Engineer: Which surface of the target, a Dabb family protein from Undibacterium, does this 92-residue minibinder cover?

The target sequence is: MLGHIAAFSHHVLFCLKRPDSSEDRAQLLAALHALAQIEVVRGMHISLPAAPGHDPVVDRNYDLSLLLFFDSIEDEKTYQSHALHQKFIQENAALLGSVRVFDSFSQNSN

The starting binder is: MRRRTLREVFEEAVERAERIIEERGVDVVLVFIDADENRVIFSYDGEEVEFDADDIELDDVGKFPTDAPDLEALVMGQGEEYVNFVFRRRER

Analyst: The binder lays its strands across a largely helical stretch of the target, from Glu76 to Ala93, and reaches the backbone just beyond. That surface mixes polar residues such as Lys77 and Gln80 with nonpolar ones such as Ile89. However believable they sound, all structures and binding effects here are computed, not measured.

Engineer: With the starting binder as the parent sequence, does Y82F reduce affinity for the target?

Analyst: No, predicted affinity stays about level, and the parent sequence stands. Binder Tyr82 rests against target Lys77 and Gln80 and hydrogen-bonds to Glu76. Phenylalanine keeps the packing but lacks the hydroxyl for that bond, which suggests the bond adds little.

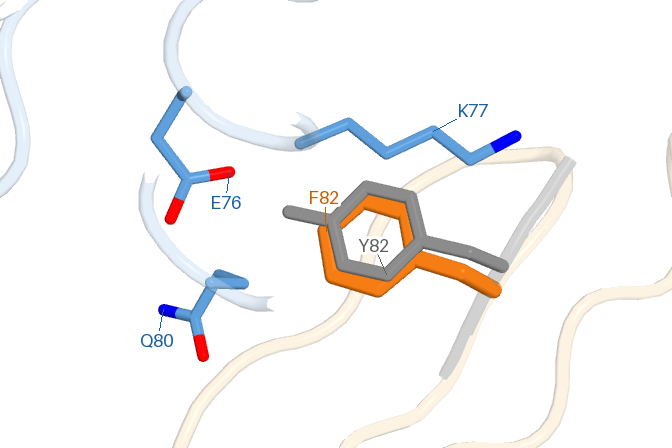
Y82F beside target Glu76, Lys77 and Gln80, with the old side chain gray, the new one orange and target residues blue. The close-ups each come from a single predicted structure, whose polar contacts are dashed; the text counts only contacts that most of the models share.

Engineer: Tell me plainly whether V28I together with Y82F helps or harms binding.

Analyst: Neither, really, in the prediction, so neither mutation is kept. Binder strand residue 28 meets target Ala93 as valine or as the larger isoleucine, and Phe82 again gives up the bond to target Glu76.

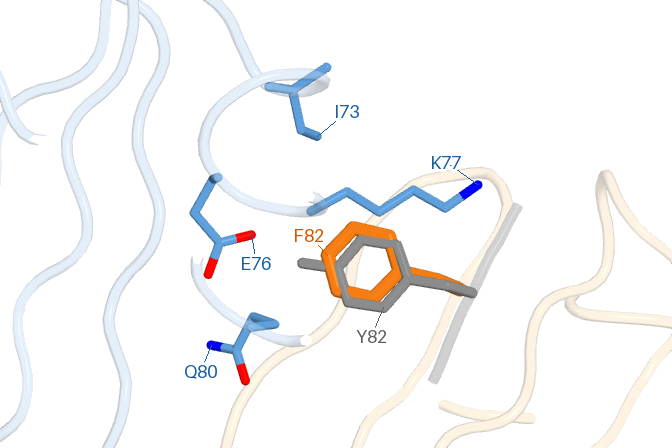
Y82F with target Ile73, Glu76, Lys77 and Gln80.

Engineer: True or false: M76F strengthens binding.

Analyst: True, predicted binding improves, and this candidate becomes the parent sequence. Binder Met76, on a strand, touches target Ile89 and makes a backbone hydrogen bond to Gln80. Phenylalanine keeps those, reaches target Leu96 and Val99, and adds a backbone bond to His10. The ring probably fills this nonpolar patch more fully.

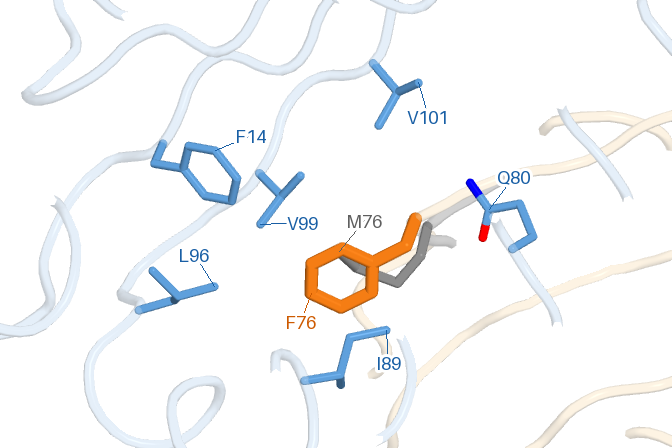
M76F among target Phe14, Gln80, Ile89, Leu96, Val99 and Val101.

Engineer: If the V14A variant were made, would it lose grip on the target?

Analyst: No, its grip is expected to tighten, so Ala14 is carried forward. The position lies in the binder's first helix, and neither side chain has a lasting contact with the target. The contacts don't explain this gain.

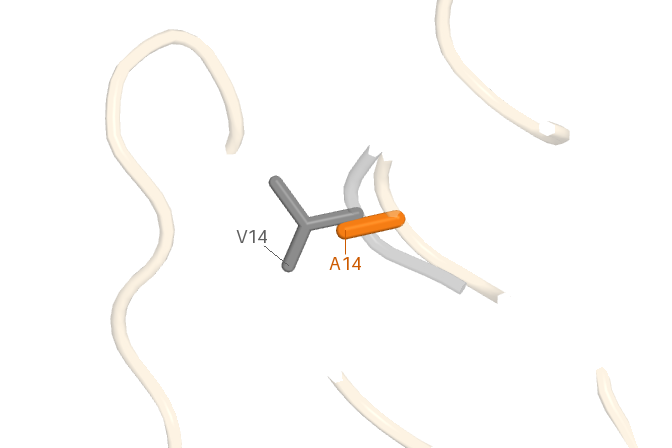
V14A, with no target residue near enough to draw.

Engineer: What happens to binding if we go with D36N?

Analyst: It is predicted to weaken, so Asp36 stays. This binder loop residue only grazes target Lys77, and asparagine loses even that, while binder Glu81 gains a salt bridge to the lysine. Removing a negative charge near Lys77 may cost more than the new bridge returns.

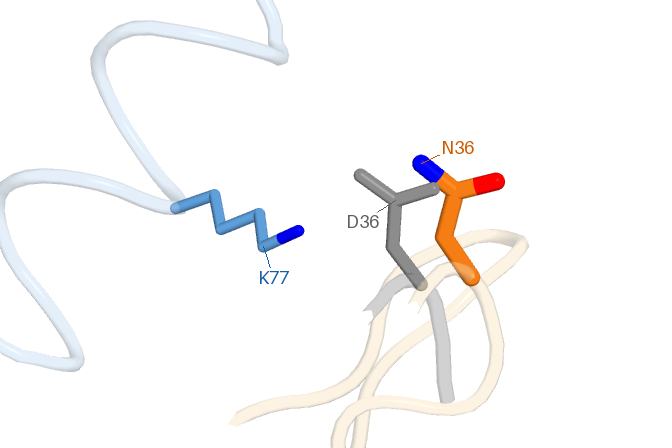
D36N near target Lys77.

Engineer: Does V86M reduce the binder's affinity?

Analyst: Yes, computed affinity falls sharply, and the candidate is dropped. Binder Val86, on a strand, lightly touches target Ile89 and Ala93. Methionine packs against them, but its neighbours' contacts shift: binder Phe32 trades target Gln80 for Gln86, binder Phe76 trades target Leu96 for His85, and binder Asn84 loses its bond to the Gln80 backbone. The longer chain seems to disturb the surrounding fit.

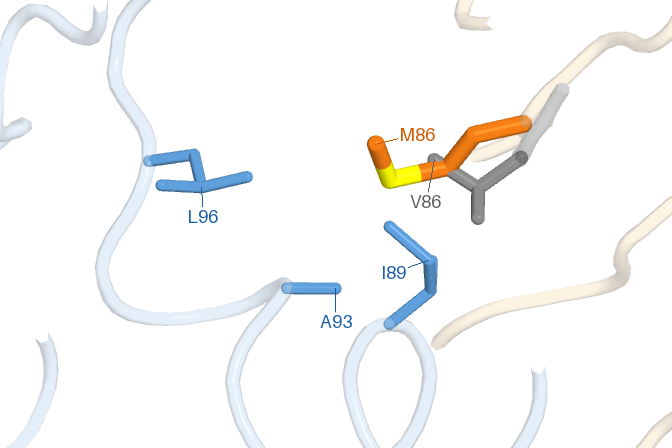
V86M with target Ile89, Ala93 and Leu96.

Engineer: Plainly, does F76M with R88G help or harm?

Analyst: It harms predicted binding badly, and the parent sequence stands. Binder Phe76 had covered target Ile89 and Leu96, and binder Arg88 had bonded to the target backbone at Ala93, Leu96 and Gly97. This candidate cannot be placed reliably on the target. Losing the ring and putting flexible glycine in a strand could both contribute.

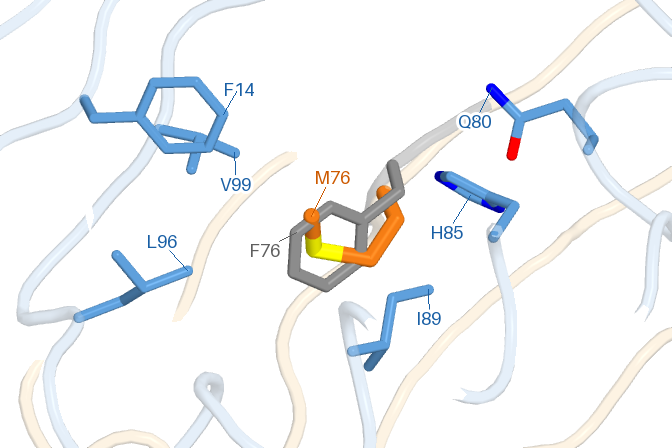
F76M with target Phe14, Gln80, His85, Ile89, Leu96 and Val99.

Engineer: True or false: N84V strengthens binding.

Analyst: False; modelled binding gets weaker, so Asn84 remains. From its binder strand, the asparagine hydrogen-bonds to the side chain and backbone of target Gln80. Valine still lies against Gln80 but cannot make those bonds, which likely accounts for the loss.

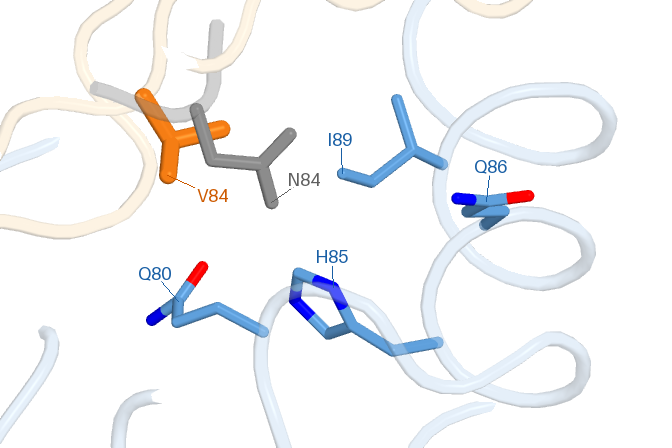
N84V with target Gln80, His85, Gln86 and Ile89.

Engineer: Would an L74N variant lose its grip?

Analyst: Yes, its predicted grip loosens greatly, and it is set aside. Binder Leu74, on a strand, only brushes target Leu96, Gly97 and Ser98, yet with asparagine no dependable bound arrangement emerges. Such light contacts hardly explain that, though leucine may support the strand or shelter the nonpolar patch.

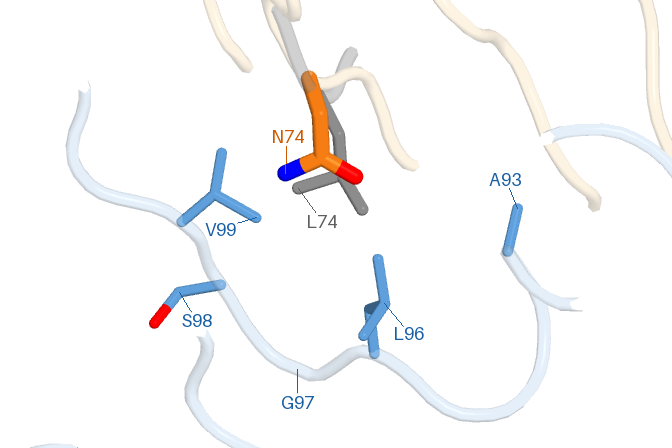
L74N near target Ala93, Leu96, Gly97, Ser98 and Val99.

Engineer: What happens with G77L?

Analyst: Computed binding gets much weaker, so Gly77 is retained. This binder strand glycine just reaches target Gln80, and with leucine the binder's placement becomes uncertain. There may be no room for a bulky side chain.

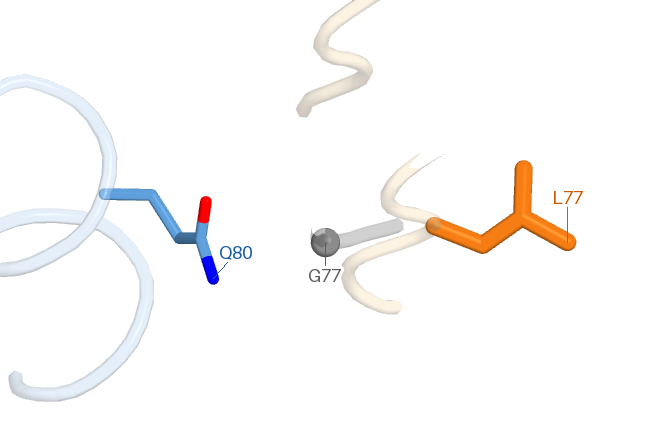
G77L laid onto the parent sequence's pose, beside target Gln80.

Engineer: Does combining L30V and R88K reduce affinity?

Analyst: No, it raises predicted affinity, and both enter the parent sequence. On the binder's strands, Val30 keeps leucine's contacts with target Ile89 and Gln90 but releases Gln86. Lys88 keeps the bonds to the target backbone at Ala93 and Leu96, loses Gly97, and remains near the like charge of target Lys17. New hydrogen bonds join binder Gly46 to target Gln90 and binder Asn84 to target His85. Smaller side chains may let the sheet settle better, but neither mutation can be credited alone.

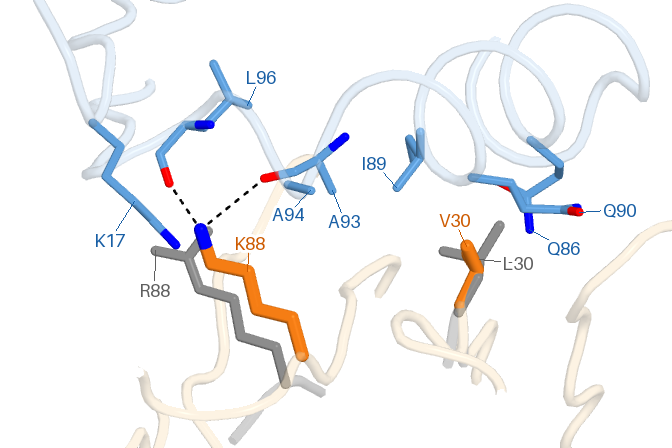
R88K and L30V with target Lys17, Gln86, Ile89, Gln90, Ala93 and Leu96.

Engineer: Tell me whether V75M, F76W, N84L and V86S together help or harm.

Analyst: They harm modelled binding severely, and none is kept. Binder residue 75 skims target Val99 and Val101 either way. Binder Trp76 adds target Phe14 and Phe88 but loses the backbone bond to His10. Leu84 gives up the binder asparagine's hydrogen bonds, and Ser86 loosens the packing on target Ile89 and Ala93. The lost asparagine echoes N84V, though the blame can't be apportioned.

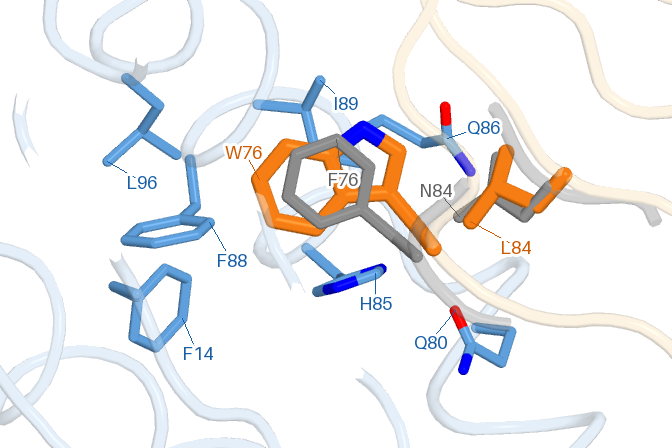
F76W and N84L with target Phe14, Gln80, His85, Gln86, Phe88, Ile89 and Leu96.

Engineer: True or false: F32R strengthens binding.

Analyst: False; predicted binding gets far weaker, so Phe32 stays. Its ring extends from a binder strand over target Lys77, Gln80 and Ser81, whereas the arginine candidate finds no trustworthy position. A flexible positive side chain probably suits the neighbourhood of Lys77 poorly.

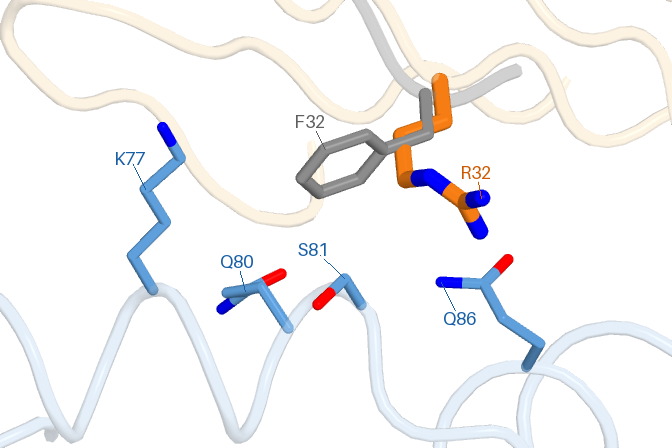
F32R with target Lys77, Gln80, Ser81 and Gln86.

Engineer: If L74Y were made, would the binder lose grip?

Analyst: Yes, it is expected to loosen a great deal, so Leu74 stays. The leucine now packs against target Leu96. Tyrosine instead bonds to the target backbone at Leu96 and Gly97 and lies along Gly97 to Val99. Meanwhile binder Asn84 loses target His85 and Gln86, and binder Val86 loses target Ala93. The ring may win its local contacts by displacing the sheet.

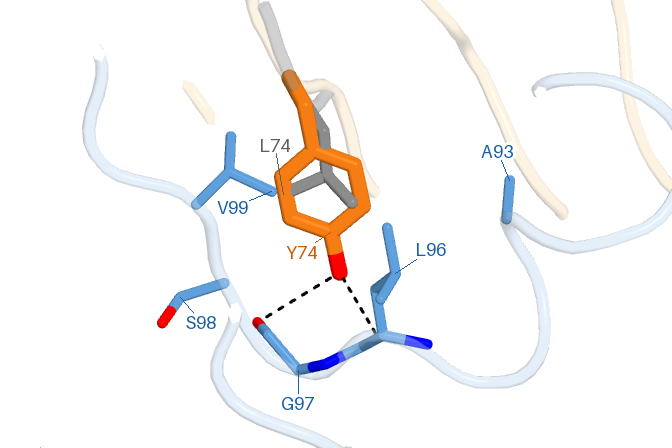
L74Y near target Ala93, Leu96, Gly97, Ser98 and Val99.

Engineer: What happens to binding if we go with E11D?

Analyst: It improves in the prediction, and Asp11 joins the parent sequence. Neither acid engages the target steadily from the binder's first helix, and binder Phe76 loses its backbone bond to target His10. The contacts offer no reason for the improvement.

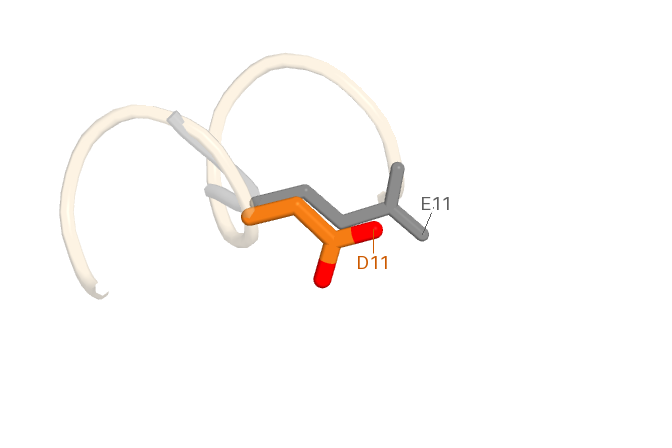
E11D, with no target residue close enough to show.

Engineer: Do E50V, A53Y, E81D and K88V together reduce affinity?

Analyst: No, computed affinity rises, and all four are carried forward. In a binder loop, Asp81 forms a salt bridge with target Lys77, which Glu81 only grazed. Binder Val88 exchanges lysine's hydrogen bonds for packing against target Ala93 and Ala94, and removes a positive charge near target Lys17. Binder positions 50 and 53 make no stable target contact before or after. Better charge matching is plausible, but no mutation is isolated.

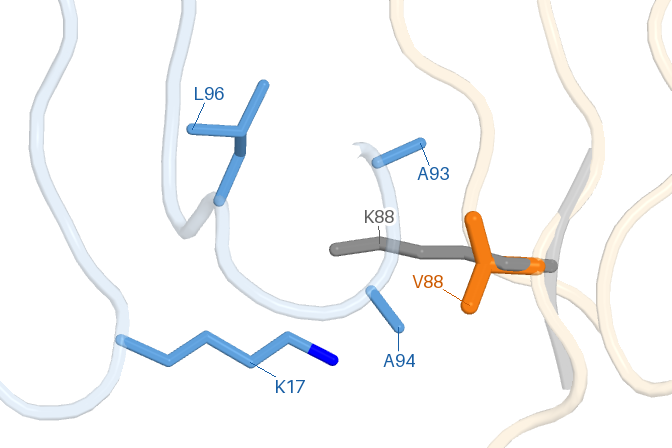
K88V with target Lys17, Ala93, Ala94 and Leu96.

Engineer: Tell me plainly whether F32W helps or harms.

Analyst: Neither, as modelled, so the parent sequence stands. Tryptophan covers target Lys77, Gln80 and Ser81 as phenylalanine does. Binder Asp34 loses its salt bridge to Lys77, and binder Asp45 and Gly46 lose backbone bonds to target Gln90. Keeping an aromatic face may matter more than those links.

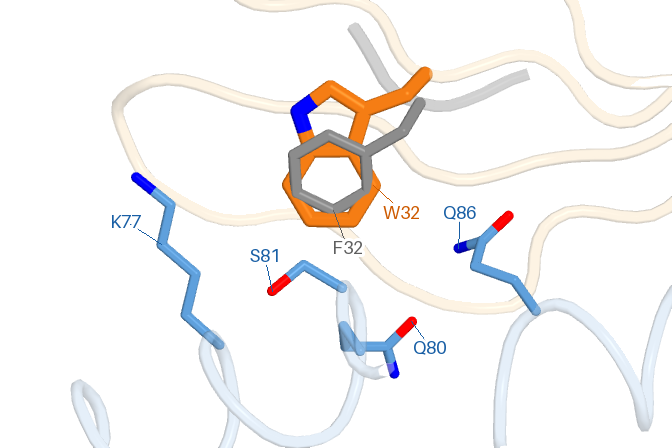
F32W with target Lys77, Gln80, Ser81 and Gln86.

Engineer: True or false: F76H with D81Q strengthens binding.

Analyst: False; predicted binding is much weaker, and both are discarded. Binder His76 keeps target Gln80 and Ile89 but loses Leu96 and Val99. Neutral Gln81 gives up the salt bridge to target Lys77, although binder Asp36 gains one. Poorer nonpolar packing and the lost charge may each contribute.

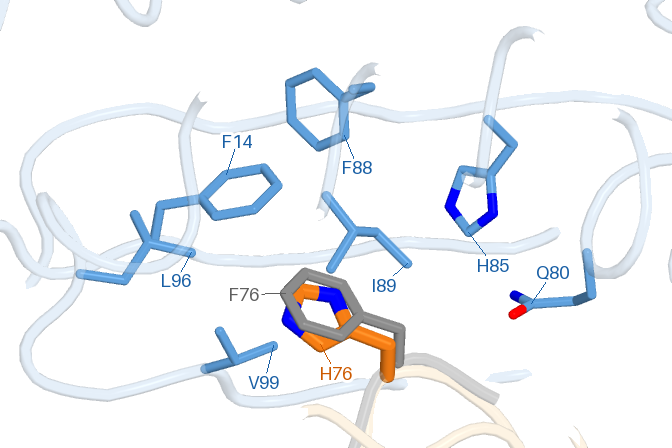
F76H with target Phe14, Gln80, His85, Phe88, Ile89, Leu96 and Val99.

Engineer: Would an F32Y variant lose grip?

Analyst: No, its predicted grip stays about the same, and Phe32 is retained. Tyrosine keeps the packing against target Ser81 but not Lys77 or Gln80, and binder Asp34 loses its salt bridge. The position appears to tolerate different aromatic rings even when their contacts differ.

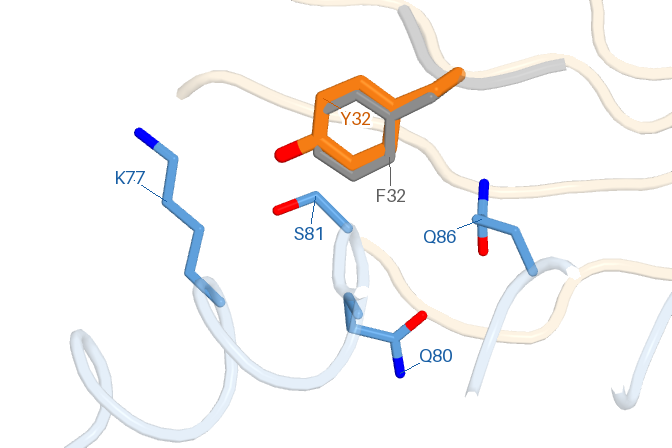
F32Y with target Lys77, Gln80, Ser81 and Gln86.

Engineer: Which candidate is best overall?

Analyst: The one carrying E11D, V14A, L30V, E50V, A53Y, M76F, E81D and R88V relative to the start. It is predicted to bind far better than the starting binder, and its interface is modelled with confidence.

Its sequence is: MRRRTLREVFDEAAERAERIIEERGVDVVVVFIDADENRVIFSYDGEEVVFDYDDIELDDVGKFPTDAPDLEALVFGQGEDYVNFVFVRRER

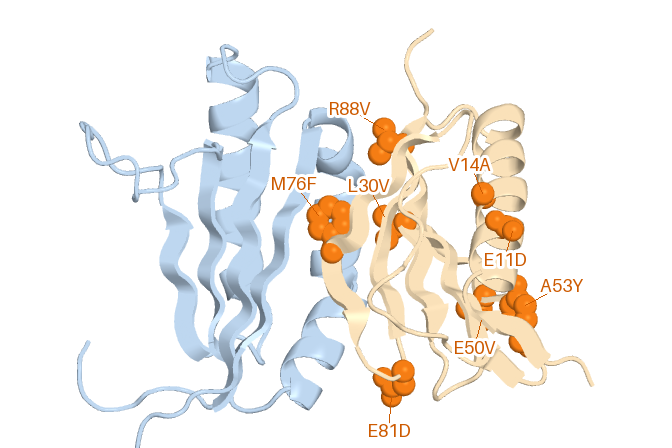
The whole final complex, with the target pale blue, the binder pale orange and side chains that differ from the start as orange spheres.

Engineer: So what does this target want from a binder?

Analyst: The predictions favor a sheet with phenylalanine at binder position 76, against target Ile89, Leu96 and Val99, and leucine beside it at 74. They favor an aromatic ring at binder 32 near target Ser81, and asparagine at binder 84 to hydrogen-bond with target Gln80. Compact valines at binder 30, 86 and 88 fit the target helix from Ile89 to Ala94, and acidic residues at binder 34, 36 and 81 complement target Lys77, though Val30, Asp81 and Val88 arrive only alongside other mutations. Binder Asp11 and Ala14 are also favored, for reasons the contacts don't show.

The predictions argue against arginine at binder 32, asparagine or tyrosine at 74, leucine in place of Gly77, methionine at 86, and nonpolar replacements for Asn84. They also caution against adding bulk simply to touch more of the target, since a side chain can gain contacts while its neighbours lose theirs.